An aspartate stood at the edge of an otherwise largely greasy site on the target, a DUF3574 domain-containing protein from Pantoea. Beside it, strands presented methionine, leucine and valine, flanked by proline-bearing loops. The binder was a 63-residue minibinder.

Target sequence: MMMSDLFRTPYKSFCSLVALLLLAGCQTAPARLQPIPQHNAPVALCGAGEMMMQTTLWLSAVPEREWQPFLREELMPHFGDTLTSYDAAGKGEARRVVVLLYPPDVAFSAVIERARDRYRTRFNAKTTTRIDTLVCAAVR

Starting binder sequence: GESEFAGISEKQRRAFKVFFDALREQNGGDEAATREAFMDHLRQFLPDSSEDDLRDLLRRVLQ

Computed backbone of the complex, before any changes:
């Protein structure tokens, strides 16, 4: 005599109901129209930052009494808080290094070239090397 | 097909152009040397982009 069918839900039937729910797990509320595919998405180049020029200058060292006024007068007014300078010690030559971070605008490049020319002529500097790269920068 | 740079904004294009022009001046106007230097920088700046896409970016920058 078969046992009560009323109290036994076959474990297979429960699995079928769970599988059906999983298969019907698609959303039921398309509140807006379905997304329309876009062929051309905007290009994301710098996620959390902005595209910036980074210029590094290597300058033959001059005494502090000449260096500090030059830095303050020729570079600091144009680059604000995104100017970093440090001294580099090497065998045979001391150098001043300046790192400038700025929006890619020709006006900033012109300021840099004027400063390099003035440094070279004012101090008879052997080295006024400029190195440029493009970076993503989060300045704030 | 379309490169990943097909949707580059005018602001982005101008930024790359400023950088390209700085390289051109540093290379004394030598276009071949400038393009090579620019491509070297793009490979570092966009290390996940294919060579073909980077060359397409260069073409768009110089239009």
């Amino acid at each position: 005599m078969m046992m009560s069918d009323l109290f036994r839900t076959p474990y297979k039937s429960f699995c079928s109901l769970v599988a059906l729910l999983l298969l019907a797990g698609c959303q039921t509320a398309p509140a807006r129209l379905q997304p329309i595919p876009q062929h051309n998405a905007p290009v994301a180049l710098c996620g959390a930052g902005e595209m910036m020029m980074q210029t590094t200058l290597w300058l033959s060292a001059v005494p502090e009494r000449e260096w500090q006024p030059f830095l303050r007068e020729e570079l600091m007014p144009h680059f604000g808080d995104t100017l970093t300078s440090y001294d580099a010690a090497g065998k045979g030559e001391a150098r001043r290094v300046v790192v400038l971070l700025y929006p890619p605008d020709v006006a900033f490049s012109a300021v840099i070239e004027r400063a390099r020319d003035r440094y070279r002529t004012r101090f008879n500097a052997k080295t006024t090397t400029r190195i440029d790269t493009l970076v993503c920068a989060a300045v704030r | 097909g379309e490169s990943e740079f097909a949707g580059i904004s005018e602001k982005q294009r101008r930024a790359f152009k400023v950088f390209f022009d700085a390289l051109r001046e540093q290379n004394g106007g030598d276009e071949a040397a400038t393009r090579e230097a620019f491509m070297d920088h793009l490979r570092q700046f966009l290390p996940d982009s294919s060579e073909d896409d980077l060359r397409d970016l260069l073409r768009r920058v110089l239009q």

Every effect below came from a model's assessment of a predicted interface; neither structures nor outcomes were measured experimentally.

In the starting complex, the binder's first helix laid Q12, A15, F16, V18, F19 and Q26 along the site. Its second helix contributed H41 and F45, and its loops added F5 and L46. Each mutant was made from, and compared with, the best sequence so far, called the working design.

The substitution F5V, in the binder's N-terminal loop, was predicted to diminish binding. Phenylalanine had rested on target V43, whereas the shorter valine found no lasting partner. The binder shifted, losing hydrogen bonds from Q12 to the target V43 backbone and from Q26 to target D132, along with the packing of H41 on target T133. The ring may therefore have helped position the whole binder.

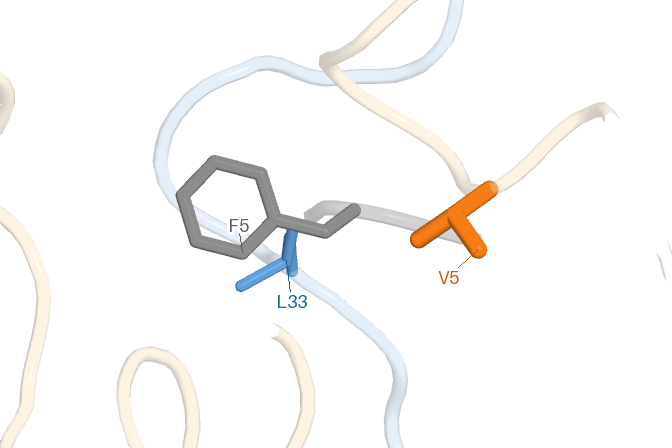
F5V near target L33, with the old binder laid onto the new pose, the old side chain gray, the new one orange and the target blue. In every panel, a dashed line is a polar contact in that particular model; the text follows the consensus of the predictions, so the two can differ.

A mutant carrying F19H and E25A in the first helix was far less likely to bind, by the model. Binder F19 had covered target M53, D132, T133 and L134, while E25 had no regular contact. The mutant could not be placed reliably. A smaller, more polar ring plausibly suited the methionine and leucine poorly, although the two substitutions were not separated.

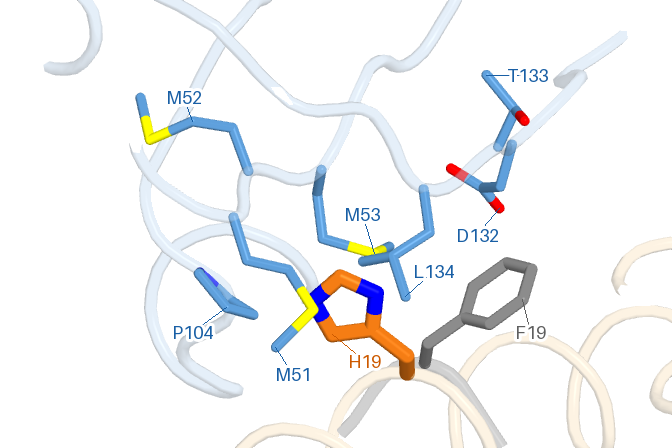
F19H laid onto the earlier pose, with target M53, D132, T133 and L134 among the residues drawn.

Together, Q12N in the first helix and F45I in the second were predicted to destabilize the complex severely. Glutamine had bonded to the backbone of target V43 and leaned on target L45; asparagine, one carbon shorter, only grazed target P42 and M51. Binder F45 had spanned target C46, M51, L134, V135 and C136, and isoleucine held none of them steadily. The pose moved, and binder F5 left target V43. Lost reach at either position could have been responsible.

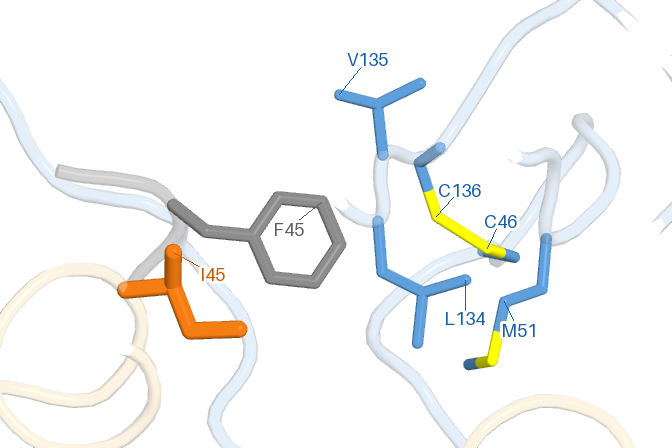
F45I beside target C46, M51, L134, V135 and C136.

Pairing A15V with F45Y was predicted to diminish binding sharply. Binder A15 had sat against target P104, and F45 on the nonpolar patch around target V135 and C136. No dependable arrangement emerged for the mutant. Valine may have crowded the proline, or the tyrosine hydroxyl may have been costly to bury.

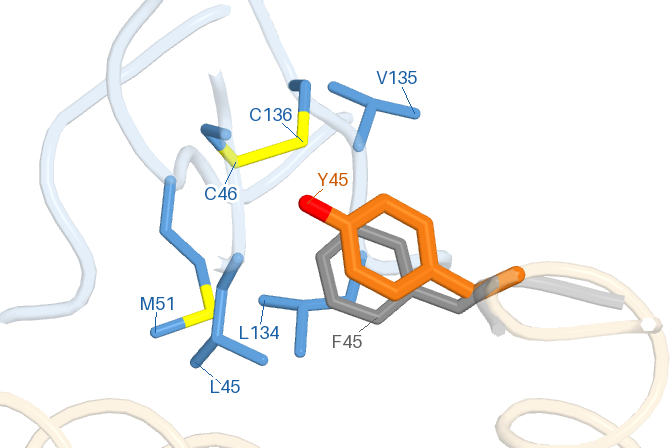
F45Y laid onto the earlier pose, with target L45, C46, M51, L134, V135 and C136.

The combination of E2P and F19Y was predicted to boost binding, and it became the working design. Binder position 2, in the N-terminal loop, had no steady contact before or after. Tyrosine kept the ring's packing on target M53, D132, T133 and L134, while binder H41 let go of target T133 and binder F45 of target L134. A hydroxyl-bearing ring might suit this partly polar patch, and proline might stiffen the loop, but the contacts did not explain the gain.

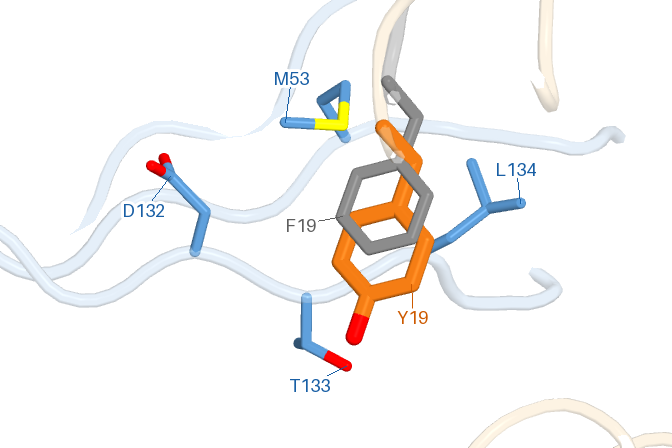
F19Y against target M53, D132, T133 and L134.

With G7L and Y19S, the model found the binder much less likely to bind. G7, in a binder loop, had brushed target A41, P42 and V43, and Y19 had lain across the target strands. The mutant's placement was uncertain. Serine retained a hydroxyl but no ring, which probably sacrificed packing, though leucine could also have disturbed the loop.

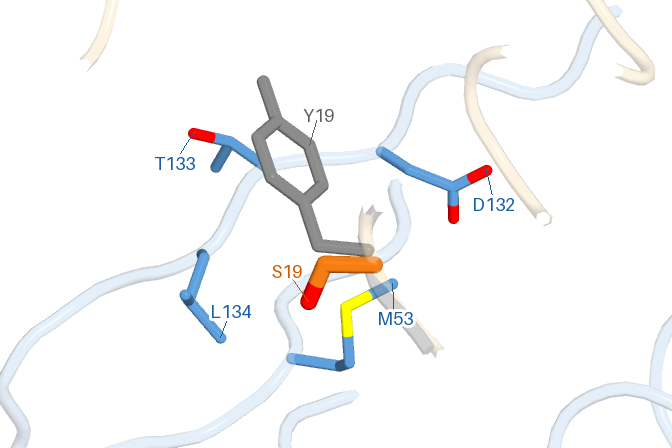
Y19S laid onto the earlier pose, with target M53, D132, T133 and L134.

G7F with Q12M was predicted to destabilize the complex greatly. In the working design, Q12 hydrogen-bonded to the target V43 backbone and lay against target L45 and M51. Methionine offered similar length without the amide needed for that bond, and phenylalanine added bulk where glycine had skimmed the same target loop. With no trustworthy pose, both explanations remained conjecture.

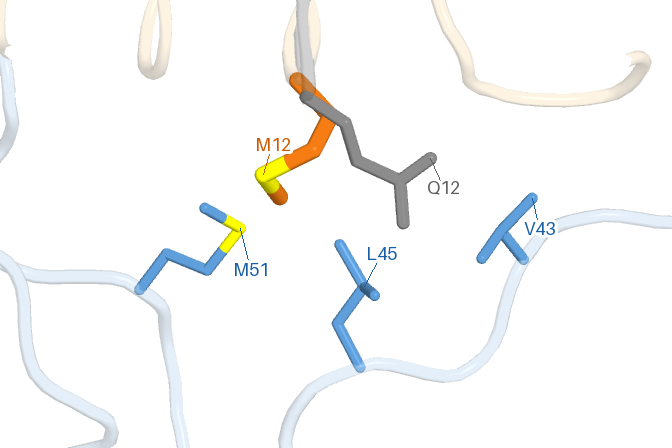
Q12M laid onto the earlier pose, near target V43, L45 and M51.

The first-helix pair V18H and Q26M left the binder far less likely to bind, by the model. V18 had nestled against target M53, P104 and D105, and Q26 had hydrogen-bonded to target D132. The new contacts could not be established. The pair put a polar ring at a packing position and a nonpolar chain at a bonding one, and either mismatch might have mattered.

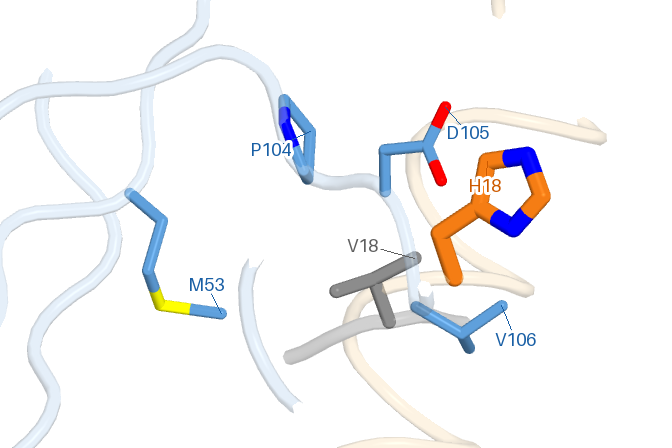
V18H among target M53, P104, D105 and V106.

Combining A15V and Y19H was predicted to diminish binding steeply. Binder A15 had fitted against target M51 and P104, with Y19 a helical turn away on the strands, and the model reached no firm pose once both were replaced. Valine at 15 and histidine at 19 had each appeared in an earlier unfavorable pair, which cast suspicion on both without isolating either.

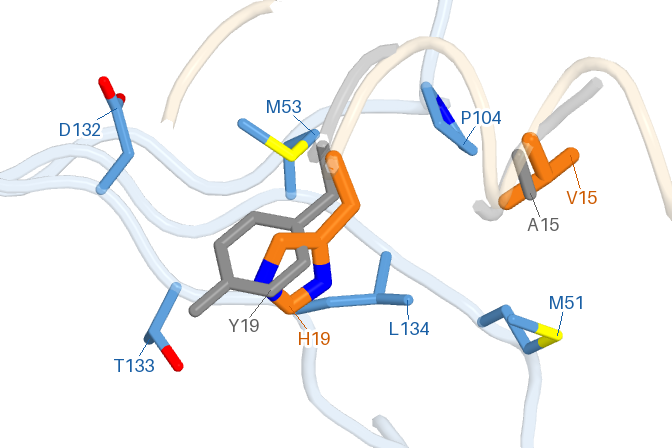
Y19H and A15V laid onto the earlier pose, with target M51, M53, P104, D132, T133 and L134.

For P2S with V18A, the prediction was a strongly destabilized complex. Binder position 2 again made no lasting contact. Alanine at 18 still met target P104 but no longer reached target M53 or D105 as valine had. Thinner packing was a natural reading, although the loss of proline's stiffness in the loop could have contributed.

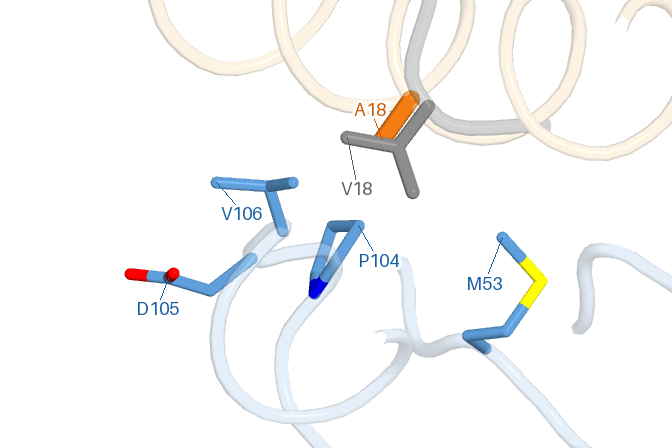
V18A facing target M53, P104, D105 and V106.

The mutant bearing Y19R and A22N was much less likely to bind, by the model. Both first-helix positions had touched target D132, and the tyrosine had also covered target M53, T133 and L134. Arginine could in principle pair with the aspartate, yet no credible pose resulted. This suggested that the nonpolar surface around that charge was poorly served by polar replacements.

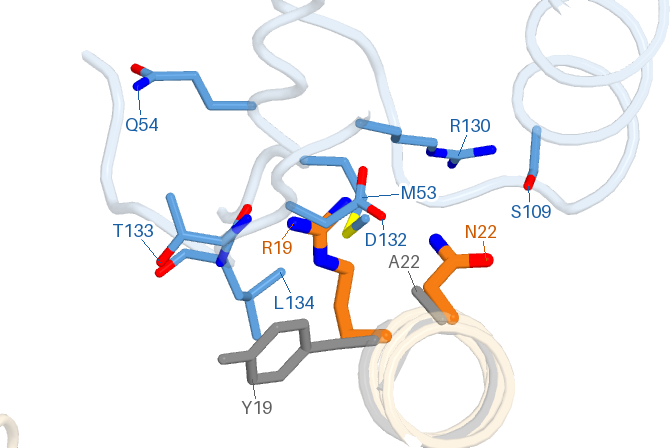
Y19R and A22N laid onto the earlier pose, with target residues including M53, S109, R130, D132 and L134.

G7I and V18L together were predicted to diminish binding. Where glycine had made only glancing contact, isoleucine packed against target N40 and P42 and formed a backbone-to-backbone hydrogen bond with target V43. Leucine kept valine's partners, target M53, P104 and D105, and added V106. These richer contacts did not account for the result; strain in the loop or an awkward leucine fit was possible.

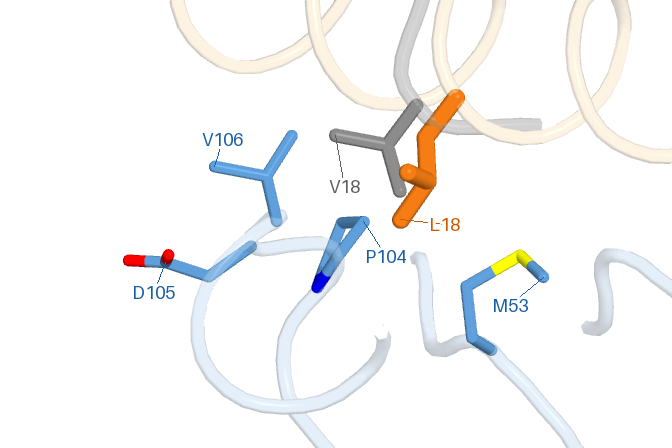
V18L alongside target M53, P104, D105 and V106.

On its own, F16V in the first helix was predicted to destabilize the complex severely. Phenylalanine had bridged target L45, M51 and L134, whereas valine reached only M51. Binder A15 also lost target M51, and a new contact between binder F5 and target L45 evidently did not compensate. A large side chain seemed necessary here to span the target's loop and strands.

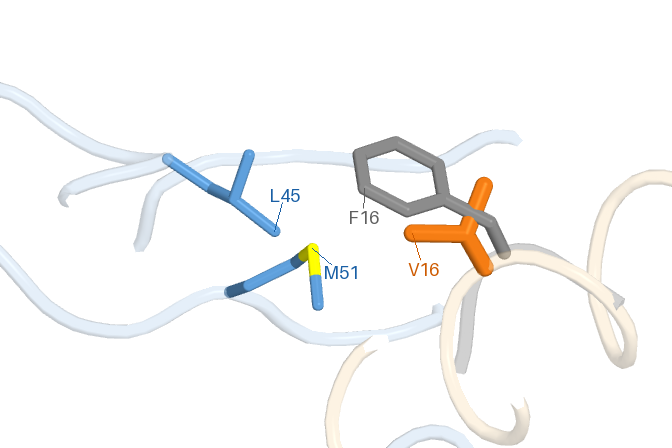
F16V near target L45 and M51, with the old binder laid onto the new pose.

Introducing P2I and A15I made binding far less likely, by the model. Binder P2 had no regular target partner, while A15 had tucked its methyl group against target M51 and P104. The mutant had no well-defined placement. As with valine, a branched side chain at 15 may have held the helix off the surface, though the loop substitution could not be excluded.

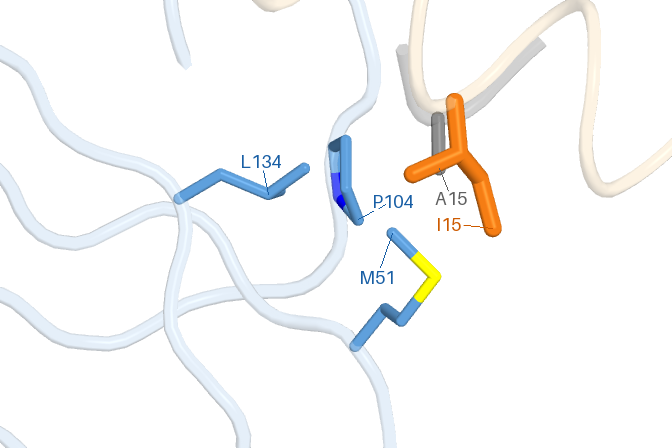
A15I next to target M51, P104 and L134.

G7M paired with Q12I was predicted to diminish binding greatly. Both binder positions had faced the target loop around V43, and no reliable pose survived their replacement. Isoleucine's side chain could not reproduce glutamine's hydrogen bond to that backbone, and methionine lacked glycine's conformational freedom. Either loss might have unseated this end of the interface.

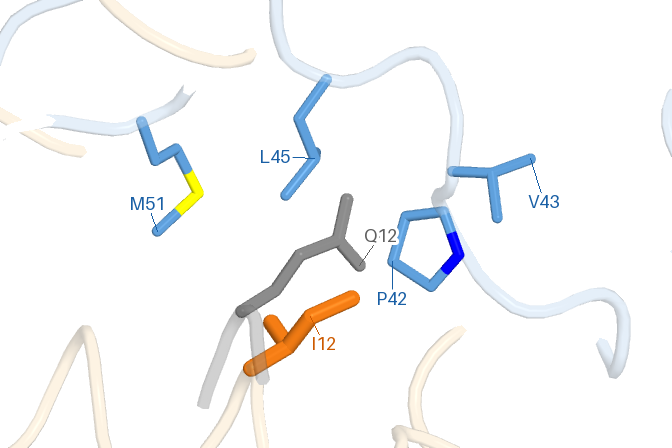
Q12I with target P42, V43, L45 and M51.

The single substitution H41F, in the second helix, was predicted to stabilize the complex and was carried forward. In the working design, histidine had both packed against target L134 and hydrogen-bonded to its backbone. Phenylalanine kept only the packing. A nonpolar ring against leucine was apparently worth more than the bond, perhaps because it cost less to remove from water.

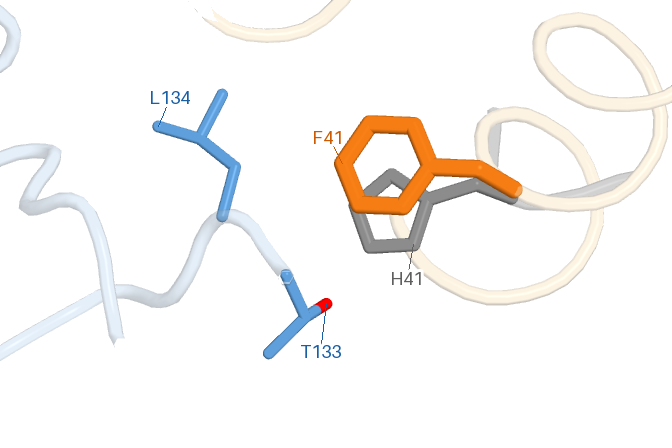
H41F beside target T133 and L134.

At the same position, F41Q was predicted to destabilize the complex strongly. Glutamine restored the hydrogen bond to the target L134 backbone but gave up the packing. Binder F45 picked up target L134, yet binder Q12 and A15 lost target M51, and V18 lost target M53. The order of phenylalanine, then histidine, then glutamine implied that ring packing mattered more here than hydrogen bonding.

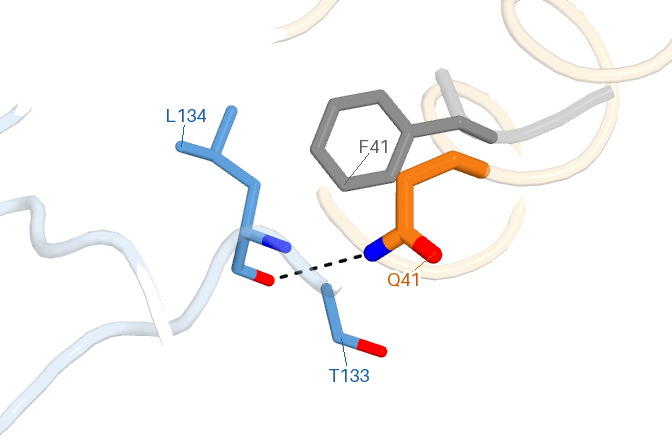
F41Q next to target T133 and L134.

A mutant with S3L and A15L was much less likely to bind, by the model. S3, in the binder's N-terminal loop, had held no steady contact, whereas A15 had lain against target M51 and P104. The model could not settle on a pose. Every enlargement of position 15 had accompanied a large predicted loss, pointing to a tight space, although each came with another substitution.

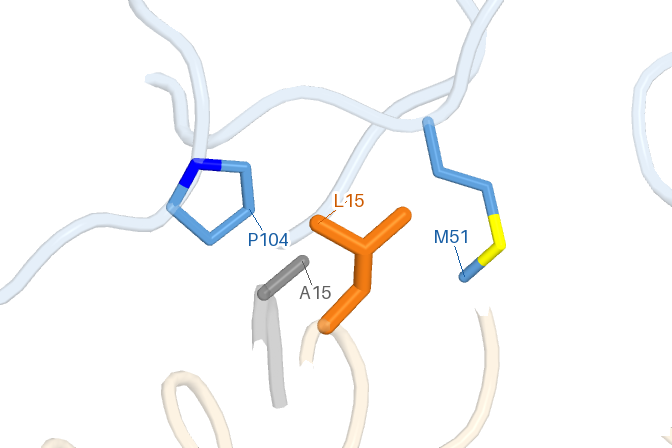
A15L facing target M51 and P104.

A22I together with L46V was predicted to boost binding, and both entered the working design. Alanine at 22 had only skimmed target M53 and D132; isoleucine packed against both and reached target S109. In the binder loop, valine at 46 kept just a trace of leucine's contact with target L45. Binder Y19 gained a hydrogen bond to the target D132 backbone, while V18 lost target M53. Isoleucine plausibly filled spare room, but neither substitution was tested alone.

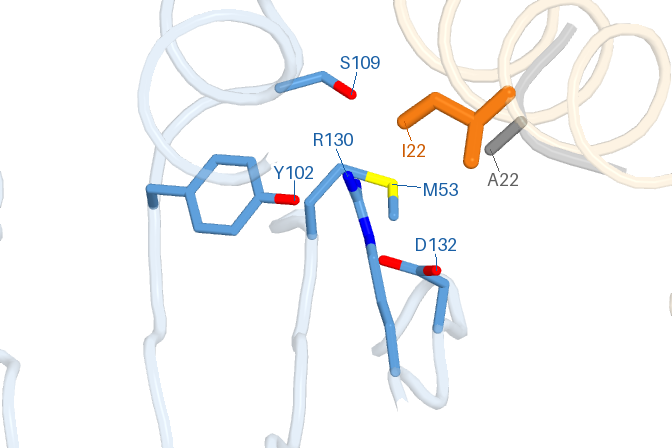
A22I among target M53, Y102, S109, R130 and D132.

The best design overall carried E2P, F19Y, A22I, H41F and L46V. By the model, it was far more likely to bind than the starting binder, and its interface was predicted with confidence.

Final binder sequence: GPSEFAGISEKQRRAFKVYFDILREQNGGDEAATREAFMDFLRQFVPDSSEDDLRDLLRRVLQ

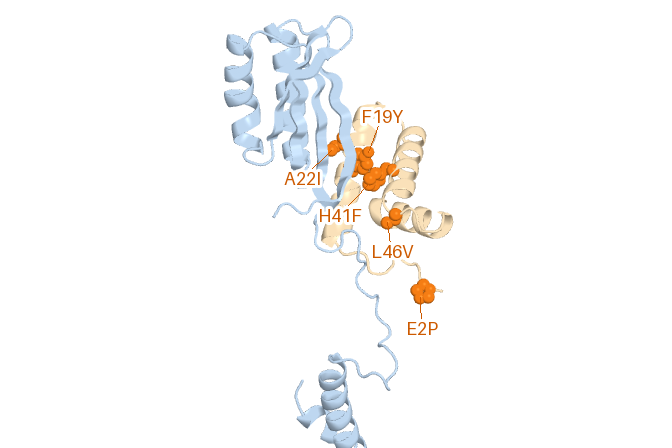
The whole final complex, with the target pale blue, the binder pale orange and the side chains that differ from the start as orange spheres.

The predictions favored a mostly hydrophobic binder face built around aromatic rings. On the first helix, F16 bridged target L45, M51 and L134, and Y19 covered target M53 and D132 through L134 while bonding to the D132 backbone. On the second, F41 lay against target L134, and F45 against target M51, V135 and C136. The target loop at V43 was held by the ring of binder F5 and the long amide of binder Q12.

Between these anchors, the favored side chains appeared matched to the available room: alanine at 15 against target M51 and P104, valine at 18 against target P104 through V106, and isoleucine at 22 against target M53, S109 and D132. Single substitutions argued most directly against shrinking binder F5 or F16 and against trading the ring at 41 for a polar amide. Paired substitutions argued, less certainly, against enlarging binder G7 or A15, resizing V18, replacing Q12 or F45, and putting histidine, serine or arginine at 19.